The target is a pyridoxal phosphate homeostasis protein from Agaricomycetes.

Target sequence: MTILAQTTTPTIIPGPNKERETELQLSLKDVRQRILRSQTSSTGKNQPLPQLVAVSKYKPAEDIAGCYNAGQRDFGENYVQELAEKAKKLPPDIRWHFIGTLQSNKAKILAAIPNLYCLQTLSSIRCATMLSTNRPEELPLLNVMLQVNTSGEDSKSGLSPLVASAPPATQHAELHKLASHVVSNCPRLNLIGLMTIGSIAESSKDDEGNDDFERLKETRDVLERLLVAEFGRGEEGVQWGSGGKLLLSMGMSSDFEVAIRAGSDIVRVGTGIFGSRPTKA

Starting minibinder sequence: SLSPLEDAQRLYRAWKRWVGSSPDDLEAWRVFLAFVRELKREFPGSFSRELEEVERKVRELEAA

Folding the sequences together gives this model.
Amino acid sequence: MTILAQTTTPTIIPGPNKERETELQLSLKDVRQRILRSQTSSTGKNQPLPQLVAVSKYKPAEDIAGCYNAGQRDFGENYVQELAEKAKKLPPDIRWHFIGTLQSNKAKILAAIPNLYCLQTLSSIRCATMLSTNRPEELPLLNVMLQVNTSGEDSKSGLSPLVASAPPATQHAELHKLASHVVSNCPRLNLIGLMTIGSIAESSKDDEGNDDFERLKETRDVLERLLVAEFGRGEEGVQWGSGGKLLLSMGMSSDFEVAIRAGSDIVRVGTGIFGSRPTKA
Amino acid sequence: SLSPLEDAQRLYRAWKRWVGSSPDDLEAWRVFLAFVRELKREFPGSFSRELEEVERKVRELEAA
């Protein structure tokens, strides 16, 4: 719970021109309806609705305000300085997600942003340590997700996935070491899940199923077992996940409906909301 | 552990430090002013001095 969730009332702030704001809000509505349909058609309807992160990189603060005026509160950014500047110009009840590659020399700046809600792309012990050290005690814990490279593409960041069939060697891999480090050595961070971007080839398929999403789910299941064995399910005051469960952030503009059917908890949609880039005047 | 007011006071100090790193950024100070006004509305017996201080800062920047 945050103070902003208790104190905020619906607010309208200056957005882009009227035509652009209408376009953004219609696209946002369309994406929200597709999220709802994908969950209700494919599940037993006993899971929470997936969270939408509106990916606003390269877009002006006014476009974000247009989506905010329609109730959107979760926004994703790829670059630390761009996020920091937008956070200063936009309402404090926005929940910022950092979804780009974090260089360790930028961790201090990122950790200081009061309404940074989640770093989804954590992939190194050094960054984890620097984020925890530099997250002010006045702020909420910073949620983190570990980035997994499920496709093997050199252009994608993230740590190697875990495989159930090869537990000893795989389960001493960098991903497990990082997760254990966050839980035991990073008191200002809260490990909440795993993230993947996935491959271009899998995202372009119009078939059911996605191998990247299935690899992330297997990795989540293996990691949960390891963390339960090491730390329990949070019964002793050691915080990780929720009841021994980790969230999945997977699915983007071209494949978020497939990702939801595969069990994604968070989807990250940019072009489906904001259009092709860039639109900054 | 902390009361809602104590949480709000800690959040105010963190936001002030954050915005204070940009002392000449009128847009950032206006956003912060809006935030402090919401805190004052939620906790009417608190944040009066803080609100006056931030209002003064915004007026100074508007005059510059």

Every structure and binding effect here is a model's computed estimate, presumably reasonable but never measured.

## Trial 1: A14L

The template, meaning the best design so far, is at first the starting binder. Its A14, in helix 1, rests against target L139. What happens when this alanine becomes leucine?

Prediction: Affinity decreases, and the template stays. The model cannot place the variant reliably on the target. Leucine suits a hydrophobic neighbor chemically, so the likely problem is lack of room.

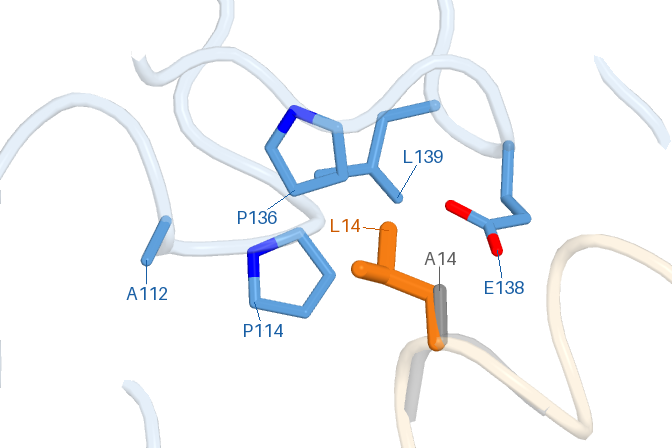
A14L, overlaid on the template's pose near target P114, E138 and L139, with the old side chain gray, the new one orange and target residues blue. Here and below, any dashes link polar atoms that lie close in one sampled model; the text goes by what most predictions agree on, which may be fewer bonds.

## Trial 2: D7E and L11Y

In binder helix 1, D7 has no steady partner and L11 only grazes target I3. How do the larger glutamate and tyrosine fare?

Prediction: The variant scores above the template and replaces it. Y11 lies against target P114 and L139 and hydrogen-bonds to the P114 backbone, while E7 just brushes target M1. Binder E38 also gains contact with target T8. The tyrosine's reach is a plausible cause, but the two mutations are not tested separately.

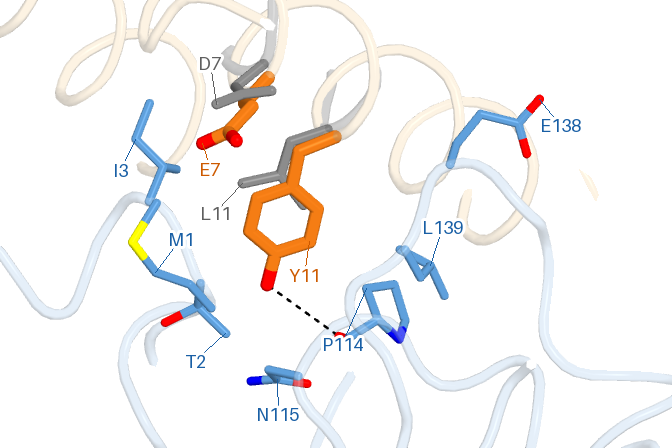
L11Y and D7E, with target M1, I3, P114 and L139.

## Trial 3: Y11V and E38R

Binder Y11 touches target P114 and L139, while E38, in helix 2, meets target T8. What follows from a small valine at 11 and a charge reversal at 38?

Prediction: The pair is expected to hurt, and neither mutation is kept. R38 hydrogen-bonds to target T9 and forms a salt bridge with target D93, but V11 has no steady contact. Losing the ring may cost more than the new polar pairings return.

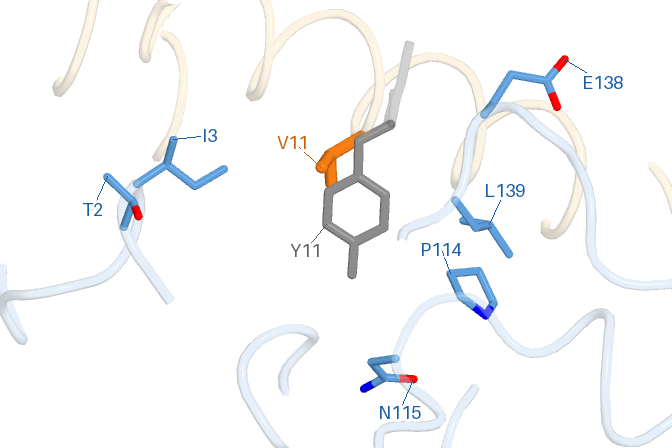
Y11V, with target I3, P114 and L139.

## Trial 4: E42R

Binder E42, in helix 2, sits against target T7. How does arginine compare here?

Prediction: Affinity increases greatly, and E42R joins the template. R42 lies along target Q6 and hydrogen-bonds to both its side chain and its backbone. Arginine is long and donates hydrogen bonds, which a charged glutamate cannot do, and this probably suits Q6. Binder E7 also settles against target I3, and binder F35 against target T7.

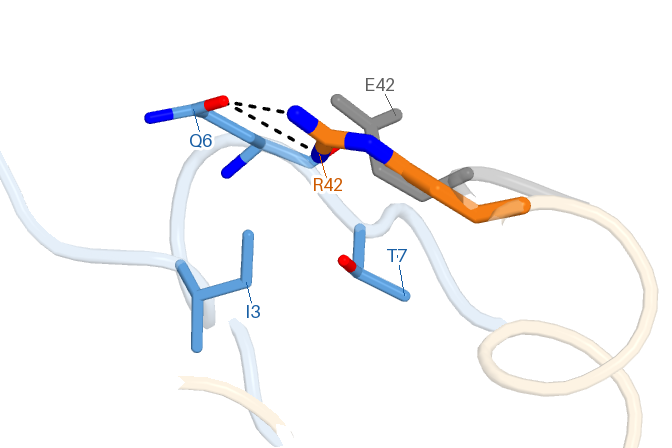
E42R, with target I3, Q6 and T7.

## Trial 5: W18F and S22D

Binder W18, in helix 1, covers target A87, K88, A112, I113 and P114. S22, in the following loop, hydrogen-bonds to target K88. What do a smaller ring and an acidic loop residue do?

Prediction: The variant ranks about level with the template, which is retained. F18 covers much the same patch, exchanging target A112 for A84. D22 only skims K88, and binder S21 takes over the hydrogen bond. These close substitutes may explain the even result.

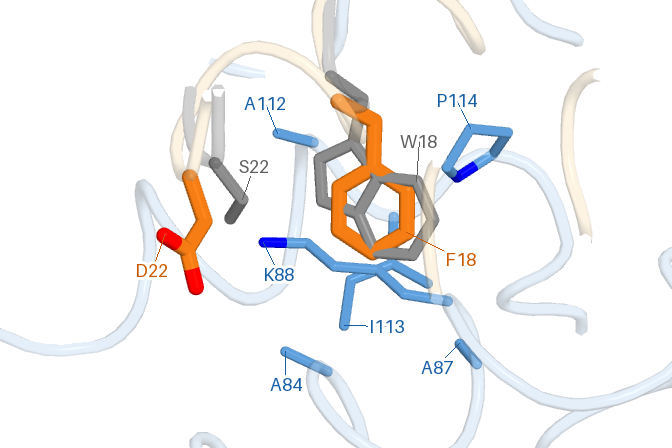
W18F and S22D, with target A84, A87, K88, I113 and P114.

## Trial 6: D25L and F35Q

Binder D25, in the loop between the helices, lightly touches target K88. F35, in helix 2, nestles against target L4, T7 and P92. What if the first turns hydrophobic and the second polar?

Prediction: The variant underperforms badly in silico and is dropped. No dependable binding pose emerges. Glutamine is probably a poor match for the nonpolar L4 and P92, though losing an acid near K88 could also contribute.

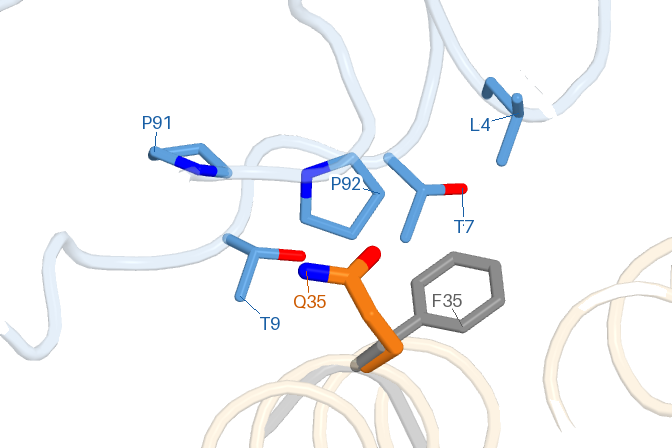
F35Q, overlaid on the template's pose beside target L4, T7 and P92.

## Trial 7: W18R

Binder W18 spans the target patch formed by A87, K88, A112, I113 and P114. How does arginine, also large but charged, fare in its place?

Prediction: Affinity decreases sharply, so W18 stays. The model finds no trustworthy arrangement for the complex. A positive charge likely sits poorly on a mostly nonpolar surface whose charged residue, K88, is also positive.

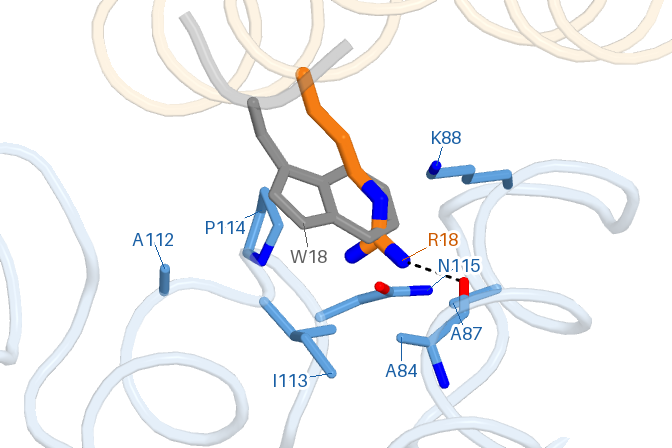
W18R, with target A87, K88, I113 and P114.

## Trial 8: W15F

In helix 1, binder W15 contacts target P92, P114 and N115. What changes with phenylalanine?

Prediction: The variant scores about the same as the template and is not adopted. F15 keeps the same partners, suggesting that a single ring suffices against these prolines. Elsewhere, binder V31 leaves target P92 and binder R42 loses its bond to the target Q6 backbone, with little net effect.

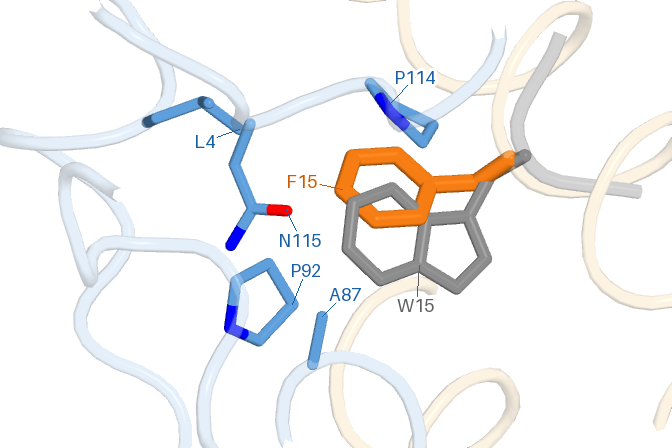
W15F, with target P92, P114 and N115.

## Trial 9: Y11R

In the current template, binder Y11 lies among target I3, L4, L139 and P140. What does arginine do at this position?

Prediction: Y11R is expected to hurt severely and is set aside. R11 holds on to P140 alone. Binder E7 loses target I3, binder F35 loses target T7, and binder R42 loses its bond to the target Q6 backbone. The site appears to need hydrophobic bulk, which neither the charged arginine nor the earlier, smaller valine supplies.

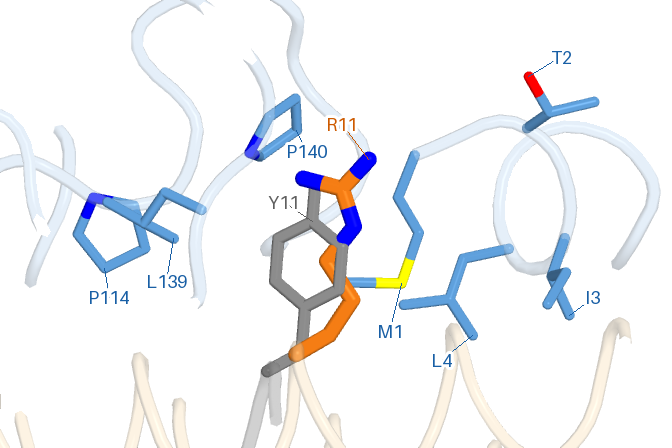
Y11R, with target I3, L4, L139 and P140.

## Trial 10: W18S and R42K

Binder W18 rests on the target surface around K88 and P114, and binder R42 hydrogen-bonds to target Q6. What is the effect of serine at 18 together with lysine at 42?

Prediction: The variant ranks far lower and is discarded. Its position on the target is uncertain. Serine would leave the nonpolar patch uncovered, and lysine lacks arginine's broad hydrogen-bonding head. Either could be responsible.

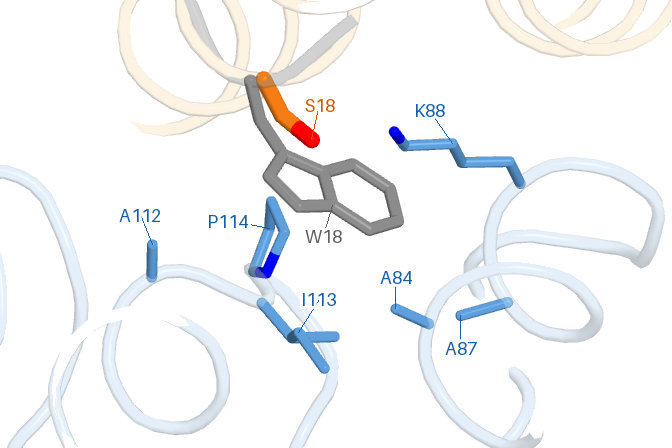
W18S, overlaid on the template's pose near target A87, K88, I113 and P114.

## Trial 11: W15F, W18F and S22D

Binder W15 meets target P92, P114 and N115, W18 covers the adjoining target patch, and S22 bonds to target K88. What happens when the mutations of trials 5 and 8 are combined?

Prediction: The combination outperforms the template in silico, and all three mutations are carried forward. F15 now also reaches target L4, and binder A14 gains target P114. F18 and D22 behave as in trial 5, with binder S21 again bonding to K88. Binder R10 loses a hydrogen bond to the target E137 backbone, and binder V31 leaves target P92. Shrinking both rings may let helix 1 sit more snugly, which would explain a gain that neither earlier trial shows.

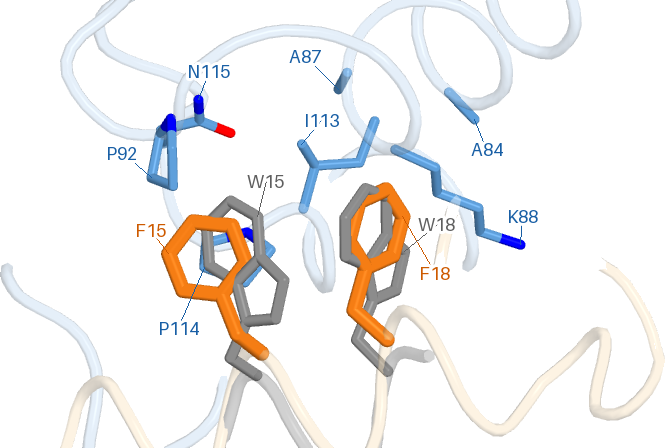
W18F and W15F, with target A84, K88, P92, P114 and N115.

## Trial 12: E7D, R10Q and R17Q

Along helix 1, binder E7 touches target T2 and I3 and hydrogen-bonds to the I3 backbone. Binder R10 leans on target E138, and R17 forms a salt bridge with it. How does the design respond to a shorter acid and neutral glutamines?

Prediction: It scores far below the template, which stands. D7 only brushes the target's first residues, and although Q10 still contacts E138, Q17 hardly reaches it. Binder F15 loses target L4, and binder D25 ends up near the like-charged target E85. Lost reach and lost charge pairing are both plausible causes.

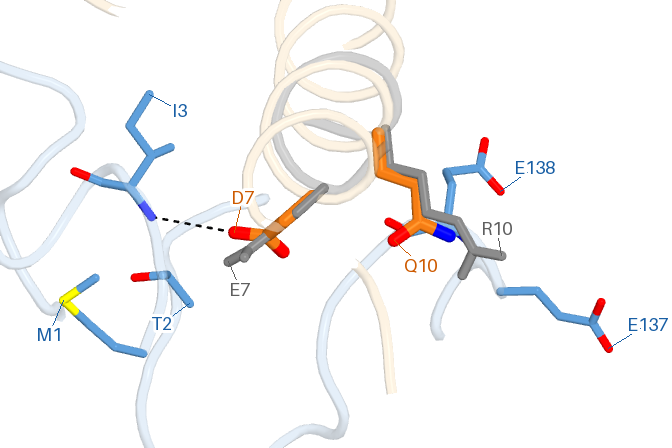
E7D and R10Q, with target T2, I3, E137 and E138.

## Trial 13: F18N

Binder F18 lies across target A84, A87, K88, I113 and P114. How does asparagine compare?

Prediction: Affinity decreases steeply, and F18 remains. N18 keeps only K88 and P114. Binder V31 and A34 lose target I12, and binder E7 loses target T2, although binder R10 regains its bond to the target E137 backbone. Taken with the other variants at 18, this suggests that the patch needs a broad nonpolar face.

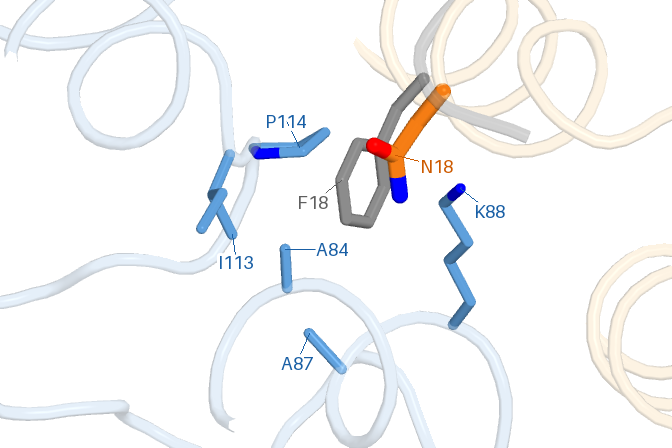
F18N, with target A84, A87, K88, I113 and P114.

## Trial 14: S21P, A28V and E38R

Binder S21, late in helix 1, hydrogen-bonds to target K88. In helix 2, A28 touches the same lysine and E38 touches target T7. What do proline, valine and arginine, respectively, bring?

Prediction: The variant ranks lower, so the template is unchanged. P21 has no steady contact, while V28 adds target K89. Salt bridges form between binder R38 and target D93 and between binder D22 and target K88, but binder V31 and A34 lose target I12. Proline removes a hydrogen bond and may distort the helix, though no single mutation can be blamed.

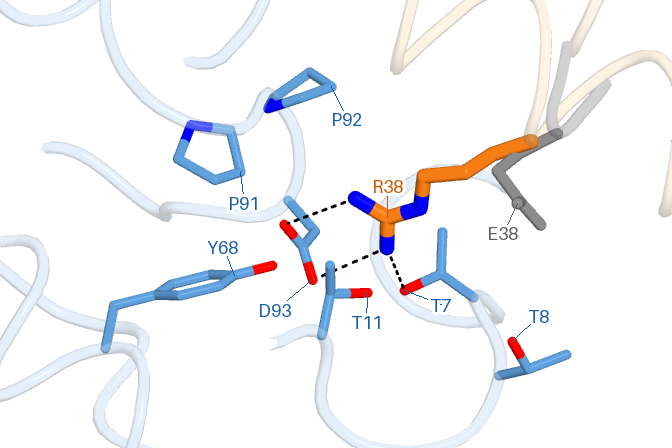
E38R, with target T7, P92 and D93.

## The resulting design

The best design comes from trial 11 and carries D7E, L11Y, W15F, W18F, S22D and E42R. It ranks far higher than the start, with a confidently predicted interface.

Final sequence: SLSPLEEAQRYYRAFKRFVGSDPDDLEAWRVFLAFVRELKRRFPGSFSRELEEVERKVRELEAA

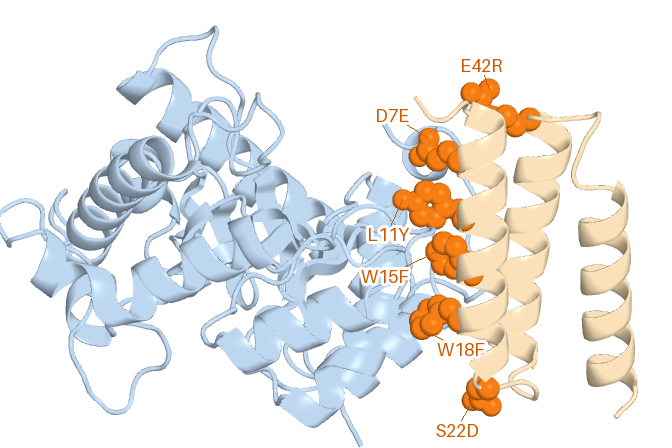
The final complex, with the target pale blue, the binder pale orange and side chains that differ from the start as orange spheres.

## What this target wants

The predictions favor an aromatic binding face. Binder Y11 sits among target L4, P114, L139 and P140, F15 against target L4, P92, P114 and N115, and F18 across target A84, A87, K88, I113 and P114. At 15 and 18, phenylalanines together score above tryptophans. Binder F35 covers target L4, T7 and P92, and binder position 14 is best kept small beside target L139.

Around this core, the predictions favor binder R42 as a hydrogen-bond donor to target Q6. The best design also pairs binder E7 with the target I3 backbone, R10 and R17 with target E138, S21 with target K88, and E27 with target K89, though none of these is tested alone.

The predictions argue against charged or small polar residues at binder position 18, arginine at 11 and leucine at 14. With less certainty, they discourage valine at 11, glutamine at 35 and removing the positive charges near target E138. An added salt bridge is no guarantee of a gain: both variants that link binder R38 to target D93 rank lower.